# Antibody Fv designs against a BrnT family toxin

The target is a BrnT family toxin from Alphaproteobacteria.

Target sequence: MDIEFDPAKDVANVAKHGLSLADAAEFDLSTAVVLVDDRFDYRETRYRAFGLVGGEARCLVFAVRGATIRAISYRRAHRKEIRRHGL

Starting Fv, with heavy (HC) and light (LC) chains each numbered sequentially: VH: QVQLVQSGAEVRKPGASVTVSCKTSGYTFTDYKIVWVRQAPGQGLEWMGVINPDSGKTYFAQKFKGRVTLTRDTSTSTVFMELSSLRSDDTAIYYCARTQIISGSIYQLTPFEFWGQGTLVTVSS VL: DIVMTQSPLSLPVTPGEAASISCRSSQSVEDSSGAYLLDWYLQKPGQSPQLLIYLNFLRHTGVPHRFSGSGSGTEFTLKISRVEAEDVGVYYCMQSLSPPTFGQGTKVEIK

This is the structural model for those sequences.
């Protein structure tokens, strides 16, 4: 799976969540619940994926360009999200 | 488990109407749109329309406009497809399928993740 | 309406062989973000269609990795790296940039 990300956003993501956007490559979208992310008026369509990595629930926010996934944020899923999406 | 369970096979004469139900379970009914797709015997797939079960808003393929009605009952988590003025070439298997609700767009319907088992509607004189 | 054209319409294969199915759109299926709104579905004999690939290349939950989607512009390809007996059925591409339209289907069968 081809992953790209903004290095500045990666630094911010590590600082905020303790996870690198590069680590999004470990996230298997074929085992995840994928939703359109409509929480904000983004200039591009964004998606949220909720899934397990090593038994831990994670949330990946990403955009798609061509055949490349652009990772935007990567964090642990909140308890409410785990319950809502059956993780 | 997400499930879409459709009503049973129907036989009608030309000029009649038919209603097919699609009962959903295993998820929050109002979070996802329901589309209808049909398949004539030995033929491919043809999208008919979509309903947003939260708002009740609908959109139809031009071919079916004026003949198809989509409604829902949120208390039973069920969608209904009515096709009127039936013709023999309406003989087909009718499927409901769940798709995502995409904010601000009624047209961008992807993907069709879960499908009902299909309902055969036969129109014969 | 965007017309989706598949080739071949019939594809006999030997188990373990690779298979490739083409889908061409009459106009762009790219959204404003650069994503291709192009899905692949499999209808096994006597079954409802099932989702394989969405957004051109993303595998749906539980779909084996032998299935892959690719393409750009108006030309898209579904590949099956090693066909298994359970892969027989009719494959459809579908675009959803505008009101959804399907390709004609490609019947994959064991010879």
């Amino acid at each position: 799976m081809d992953i790209e990300f903004d290095p500045a956003k990666d630094v911010a993501n590590v600082a905020k969540h303790g996870l690198s956007l590069a680590d999004a490559a470990e996230f298997d979208l074929s085992t995840a619940v994928v939703l359109v992310d409509d929480r904000f008026d983004y200039r591009e369509t964004r998606y949220r994926a909720f899934g397990l990595v090593g038994g831990e629930a994670r949330c990946l926010v990403f955009a798609v360009r061509g055949a490349t996934i652009r990772a935007i944020s990567y964090r642990r899923a909140h308890r409410k999200e785990i319950r809502r999406h059956g993780l | 488990q997400v499930q879409l369970v459709q009503s049973g096979a129907e036989v009608r004469k030309p000029g009649a109407s038919v209603t097919v139900s699609c009962k959903t379970s295993g998820y929050t009914f109002t979070d996802y749109k329901i589309v209808w797709v049909r398949q004539a015997p030995g033929q491919g797939l043809e999208w008919m329309g979509v309903i947003n079960p939260d708002s009740g808003k609908t959109y139809f393929a031009q071919k079916f406009k004026g003949r198809v009605t989509l409604t829902r009952d949120t208390s039973t988590s069920t969608v209904f497809m009515e096709l009127s003025s039936l013709r023999s070439d309406d003989t087909a298997i009718y499927y409901c399928a769940r798709t995502q609700i995409i904010s601000g767009s009624i047209y961008q319907l992807t993907p069709f993740e879960f499908w009902g088992q299909g309902t055969l509607v036969t129109v014969s004189s | 309406d965007i017309v989706m054209t598949q080739s071949p319409l019939s594809l006999p294969v030997t188990p373990g062989e690779a298979a490739s199915i083409s889908c061409r759109s009459s106009q762009s299926v790219e959204d404003s973000s650069g994503a291709y709104l192009l899905d692949w579905y499999l209808q096994k004999p006597g079954q409802s269609p099932q989702l394989l690939i969405y957004l051109n290349f993303l595998r749906h939950t539980g779909v084996p990795h032998r299935f892959s989607g690719s393409g750009s512009g108006t030309e898209f390809t579904l590949k099956i790296s090693r066909v298994e007996a359970e892969d027989v059925g009719v494959y459809y591409c579908m675009q959803s940039l505008s009101p959804p339209t399907f390709g004609q289907g490609t019947k994959v069968e064991i010879k």

The structures and effects on binding described here are a model's predictions, plausible but not measured.

## 1. LC Tyr36

Swapping LC tyrosine 36 to valine is computed to be strongly unfavorable. In CDR-L1, the tyrosine lies against target Gly66, whereas the valine design has no reliable pose. A flat ring is a good cover for the exposed backbone of a glycine, and a short, branched side chain probably cannot replace it. Tyr36 stays.

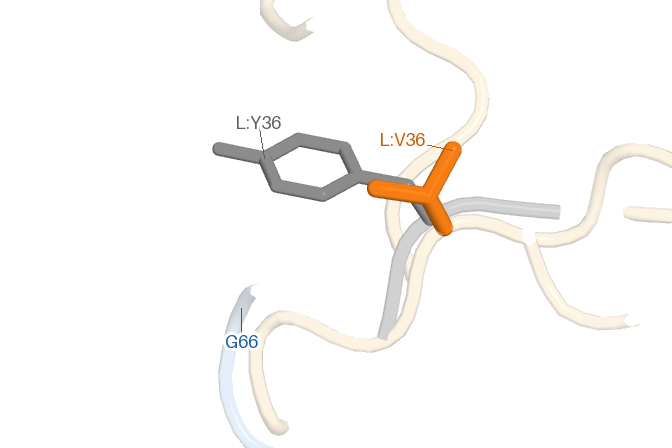
LC tyrosine 36 to valine near target Gly66, with the old side chain gray, the new one orange and target residues blue. These views use one predicted model apiece and draw its polar contacts as dashes; the text goes by what most predictions agree on, which may be fewer bonds.

## 2. HC Ile102 and LC Thr61

Changing HC isoleucine 102 to tryptophan together with LC threonine 61 to alanine is computed to be unfavorable. Ile102, in CDR-H3, only grazes target Val36. Thr61, in CDR-L2, rests on target Ser30 and Thr31 and hydrogen-bonds to the backbone of Ala32. The new design cannot be placed with confidence. Losing the hydroxyl or adding a bulky indole could each be responsible, and neither swap is kept.

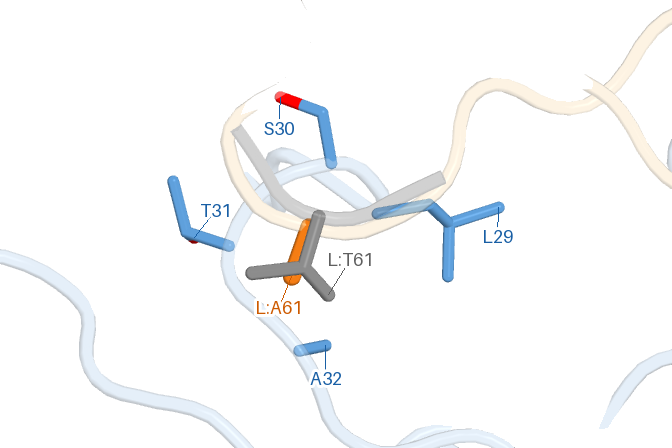
LC threonine 61 to alanine, with target Leu29, Ser30, Thr31 and Ala32.

## 3. LC Tyr54

For LC tyrosine 54 to leucine, the computed effect is highly unfavorable. This framework tyrosine just brushes target Val34, yet the leucine design has no convincing binding mode. So slight a contact does not explain the loss; perhaps the ring supports the neighboring CDR-L2. The parent sequence is unchanged.

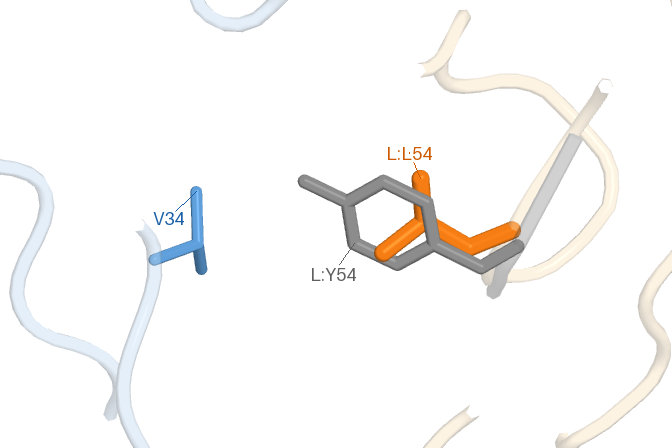
LC tyrosine 54 to leucine near target Val34, with the variant laid onto the earlier pose.

## 4. LC Phe57

The swap of LC phenylalanine 57 to leucine is computed to be roughly neutral. The CDR-L2 phenylalanine spans target Val64, Ala67 and Ile69, and leucine retains only Ala67. Meanwhile LC Leu55 picks up Val64, and HC Tyr32 loses its packing on target Leu35. The patch seems to tolerate a smaller hydrophobe, possibly because a neighbor fills in. With nothing gained, Phe57 remains.

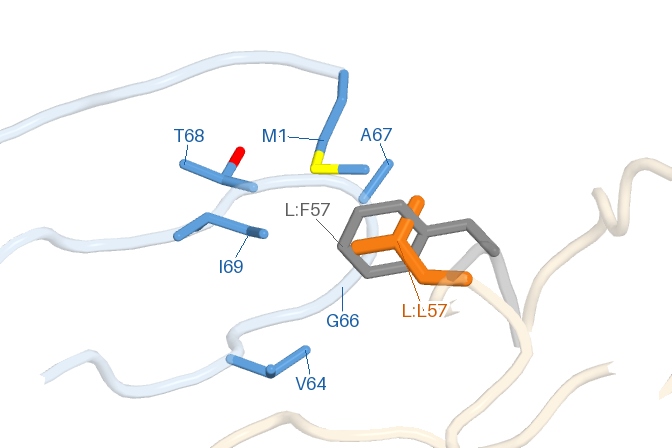
LC phenylalanine 57 to leucine, with target Met1, Val64 and Gly66 through Ile69.

## 5. HC Ile102

On its own, HC isoleucine 102 to histidine is computed to be favorable. Where isoleucine hardly reaches target Val36, histidine packs against target Thr45 and hydrogen-bonds to it. LC Leu55 also gains contact with target Val64. An imidazole offers both a flat face and polar nitrogens, which likely suits a partner like threonine. This becomes the parent sequence.

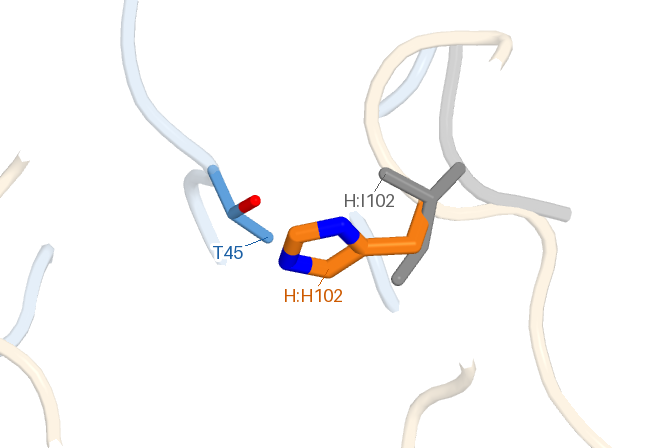
HC isoleucine 102 to histidine beside target Thr45, with the old binder laid onto the new pose.

## 6. HC Gln100 and His102

Combining HC glutamine 100 to arginine with HC histidine 102 to glutamate is computed to be very unfavorable. In the parent sequence, Gln100 lies along target Leu35 and Val36 and hydrogen-bonds to the Val36 backbone, while His102 engages target Thr45. The variant yields no trustworthy pose. Two charges now replace two hydrogen-bonding residues beside a largely nonpolar strand, which may be costly, though their effects cannot be separated. Both swaps are dropped.

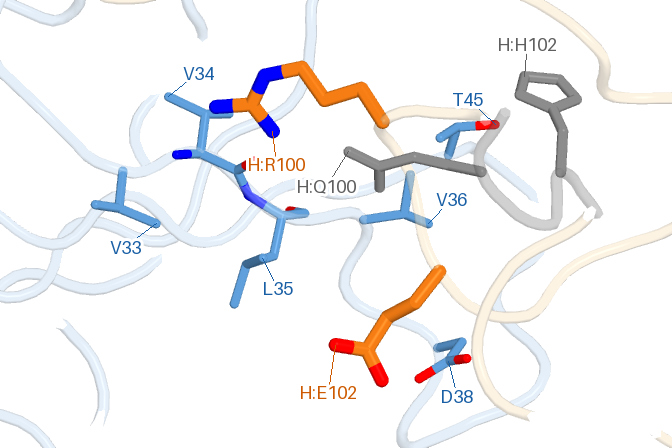
HC glutamine 100 to arginine and histidine 102 to glutamate, laid onto the earlier pose, with target Val33 through Val36, Asp38 and Thr45.

## 7. LC Leu58

With LC leucine 58 to aspartate, the design is computed to be far less favorable. This CDR-L2 leucine sits against target Phe62 and Ile69, and the aspartate version finds no dependable pose. A carboxylate there would presumably shed water without finding a polar partner, while also giving up hydrophobic packing. Leu58 is retained.

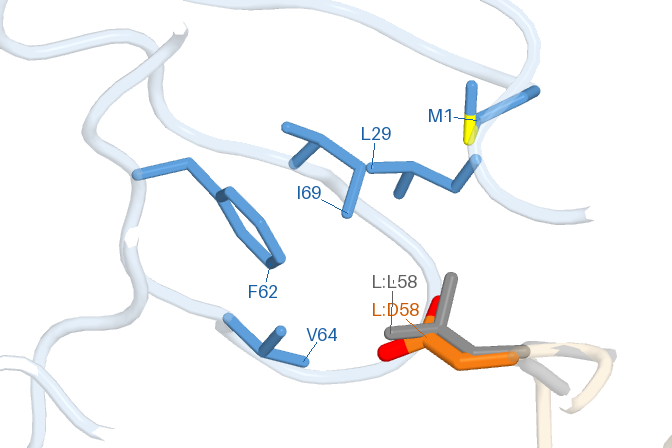
LC leucine 58 to aspartate, laid onto the earlier pose, with target Met1, Leu29, Phe62, Val64 and Ile69.

## 8. LC Ser33

Replacing LC serine 33 with isoleucine is computed to be sharply unfavorable. At this stage the CDR-L1 serine skims target Arg43, Glu44, Thr45, Val64 and Arg65; with isoleucine, the docking becomes uncertain. These surroundings are mostly polar and may leave little room for a branched hydrophobe, although such light contacts make that tentative. Serine stays.

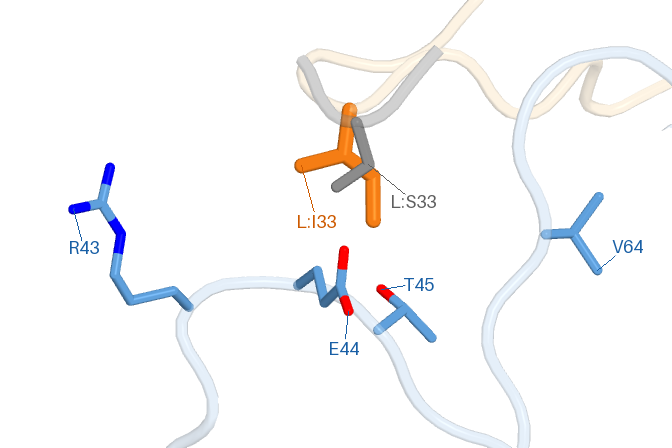
LC serine 33 to isoleucine, with target Arg43, Glu44, Thr45 and Val64.

## 9. HC Ser55 and LC Glu30

The pair HC serine 55 to aspartate and LC glutamate 30 to glutamine is computed to be favorable. Neither position, in CDR-H2 and CDR-L1 respectively, holds a stable contact with the target before or after. Elsewhere, the backbone of HC His102 gains a hydrogen bond to target Thr45, while HC Gln100 loses its packing on target Leu35 and its bond to the Val36 backbone. These shifts offer no clear explanation. Both swaps enter the parent sequence.

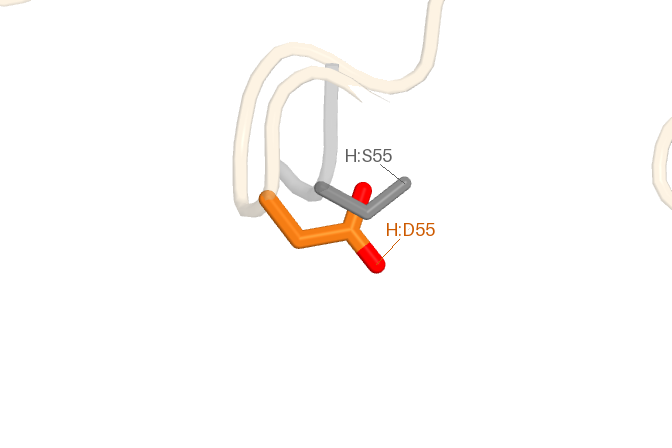
HC serine 55 to aspartate, with no target residue close enough to draw.

## 10. HC Gln100 and Ile101

Swapping HC glutamine 100 to asparagine along with HC isoleucine 101 to tryptophan is computed to be markedly unfavorable. Gln100 currently packs against target Val36, which Ile101 only brushes, and the double variant has no settled pose. The shorter amide may fall short of the strand, or the indole may crowd CDR-H3. Both designs that replace Gln100 fare badly, but each carries a second swap. Neither change is adopted.

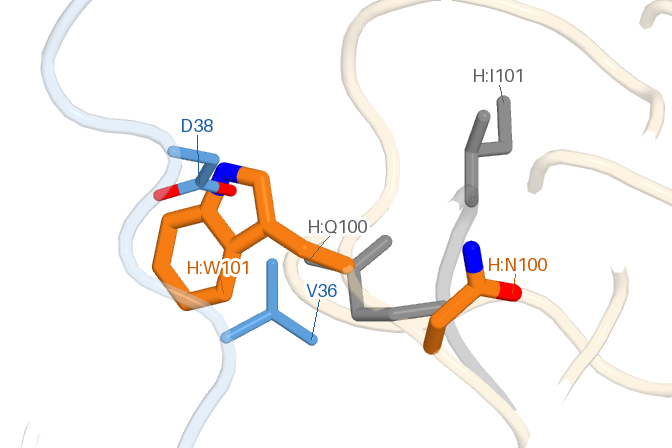
HC glutamine 100 to asparagine and isoleucine 101 to tryptophan, laid onto the earlier pose, with target Val36 and Asp38.

## 11. LC Asn56

LC asparagine 56 to leucine is computed to be a favorable swap. The asparagine makes no lasting target contact, whereas leucine packs against target Ala67. Framework LC His65 also gains a hydrogen bond to target Asp28. Leucine plausibly helps by extending the nonpolar face of CDR-L2, already formed by Leu55, Phe57 and Leu58. It is carried forward.

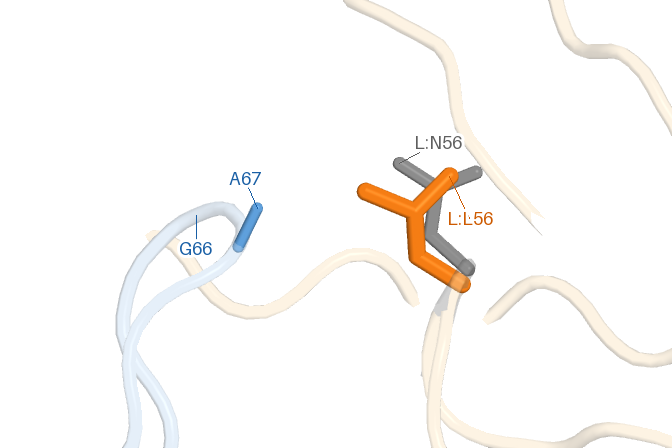
LC asparagine 56 to leucine, with target Gly66 and Ala67.

## 12. HC Pro111

The design with HC proline 111 to leucine is computed to be favorable. The CDR-H3 proline has no consistent target contact, and leucine reaches target Val34 and Tyr47 only lightly. More happens around it: HC Gln100 again hydrogen-bonds to the backbone of target Val34 and Val36, and LC Tyr54 now packs on Val34. Releasing the proline constraint may let the loop sit better against that strand. Leu111 joins the parent sequence.

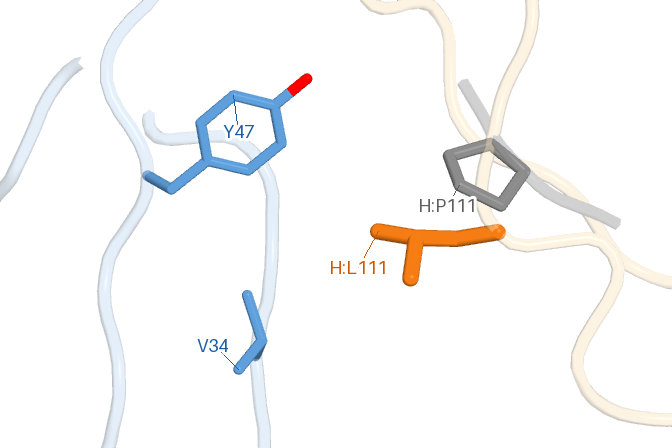
HC proline 111 to leucine, with target Val34 and Tyr47.

## 13. HC Tyr32 and LC Arg59

Together, HC tyrosine 32 to phenylalanine and LC arginine 59 to leucine are computed to be favorable. In CDR-H1, a glancing tyrosine contact with target Leu35 becomes proper packing by phenylalanine. In CDR-L2, arginine skirts target Leu29 and Ser30, while leucine settles against Ser30. Each swap removes a polar group and may allow a closer fit, but their shares of the gain are unknown. Both are kept.

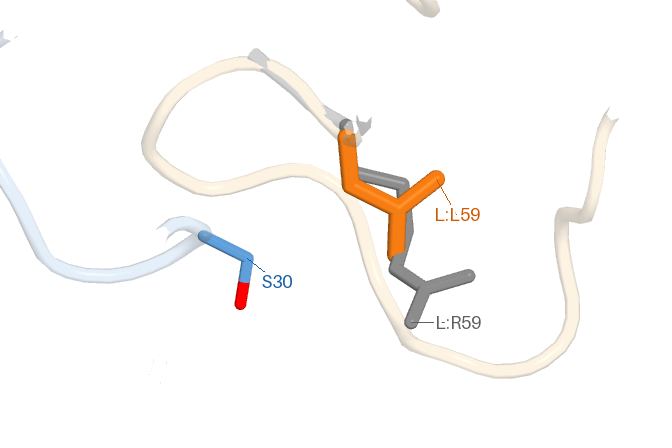
LC arginine 59 to leucine beside target Ser30.

## 14. HC Ile101 and His102

Changing HC isoleucine 101 to tyrosine and HC histidine 102 to valine is computed to be unfavorable. Tyrosine, like isoleucine, merely grazes target Val36. His102 by now packs against target Thr45 and Tyr47, hydrogen-bonds to Tyr47, and bonds to Thr45 through its own backbone. Valine keeps only the Thr45 packing. Those losses are a likely cause, consistent with histidine's advantage over isoleucine, though the tyrosine could contribute. The parent sequence stands.

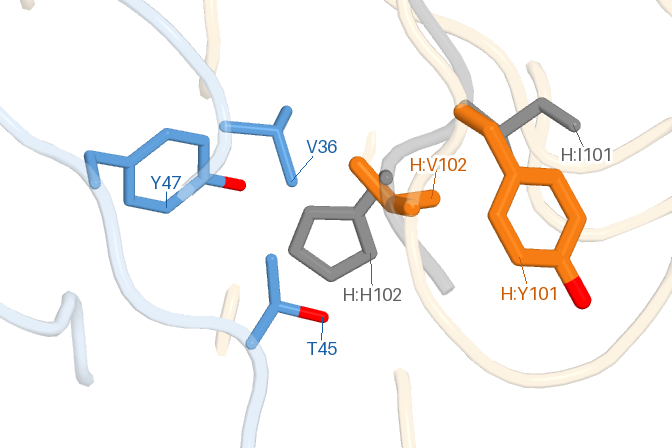
HC histidine 102 to valine and isoleucine 101 to tyrosine, with target Val36, Thr45 and Tyr47.

## 15. LC Gly34

The computed effect of LC glycine 34 to phenylalanine is essentially neutral. Both residues make the same main-chain hydrogen bond from CDR-L1 to target Gly66, and the ring adds no contact. The position seems to work through its backbone, so the extra bulk is tolerated without benefit. Gly34 stays.

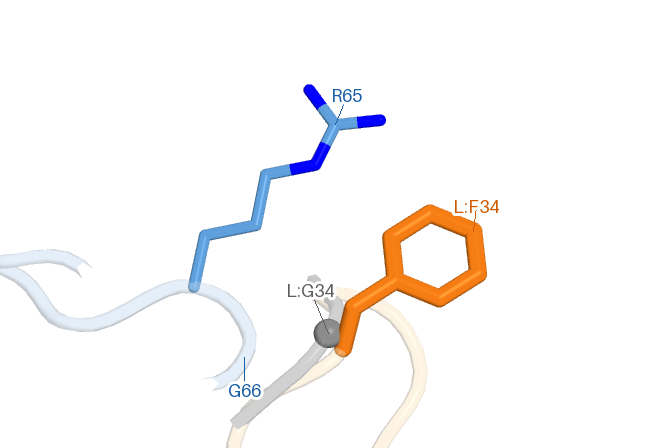
LC glycine 34 to phenylalanine, with target Arg65 and Gly66.

## The resulting design

The best design is the one from step 13, computed to be far more favorable than the start and to have a confident interface. It carries HC Phe32, Asp55, His102 and Leu111, and LC Gln30, Leu56 and Leu59.

Final sequence: VH: QVQLVQSGAEVRKPGASVTVSCKTSGYTFTDFKIVWVRQAPGQGLEWMGVINPDDGKTYFAQKFKGRVTLTRDTSTSTVFMELSSLRSDDTAIYYCARTQIHSGSIYQLTLFEFWGQGTLVTVSS VL: DIVMTQSPLSLPVTPGEAASISCRSSQSVQDSSGAYLLDWYLQKPGQSPQLLIYLLFLLHTGVPHRFSGSGSGTEFTLKISRVEAEDVGVYYCMQSLSPPTFGQGTKVEIK

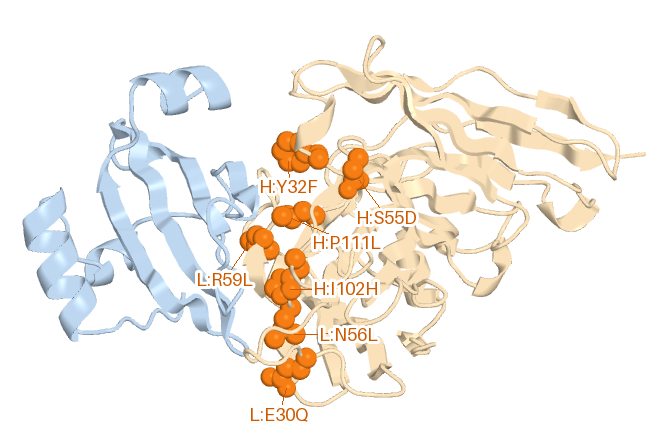
The final complex, with the target pale blue, the binder pale orange and side chains that differ from the start as orange spheres.

## What this target wants

The predictions favor a nonpolar CDR-L2, with LC Leu55, Leu56, Phe57 and Leu58 covering target Tyr47, Phe62, Val64, Ala67 and Ile69. Position 57 tolerates leucine, but a charge at 58 is best avoided. They also favor tyrosine at LC 36, against target Gly66, and at LC 54, against target Val34, along with a small polar residue at LC 33.

In CDR-H3, the modelled preference is for neutral hydrogen-bonding side chains: HC Gln100 for the backbone of target Val34 and Val36, and HC His102 for target Thr45 and Tyr47, with leucine rather than proline at HC 111. Designs that put charges or tryptophan within HC 100 to 102 fare poorly, although all involve paired swaps.

Around this core, the model places HC Phe32 on target Leu35, LC Leu59 on target Ser30 and HC Asp31 in a salt bridge with target Arg84. LC Thr61, Gly62 and His65 hydrogen-bond to the target's Asp28 to Ala32 loop, and the LC Gly34 backbone pairs with target Gly66. The predictions favor preserving these polar anchors while extending the nonpolar packing between them.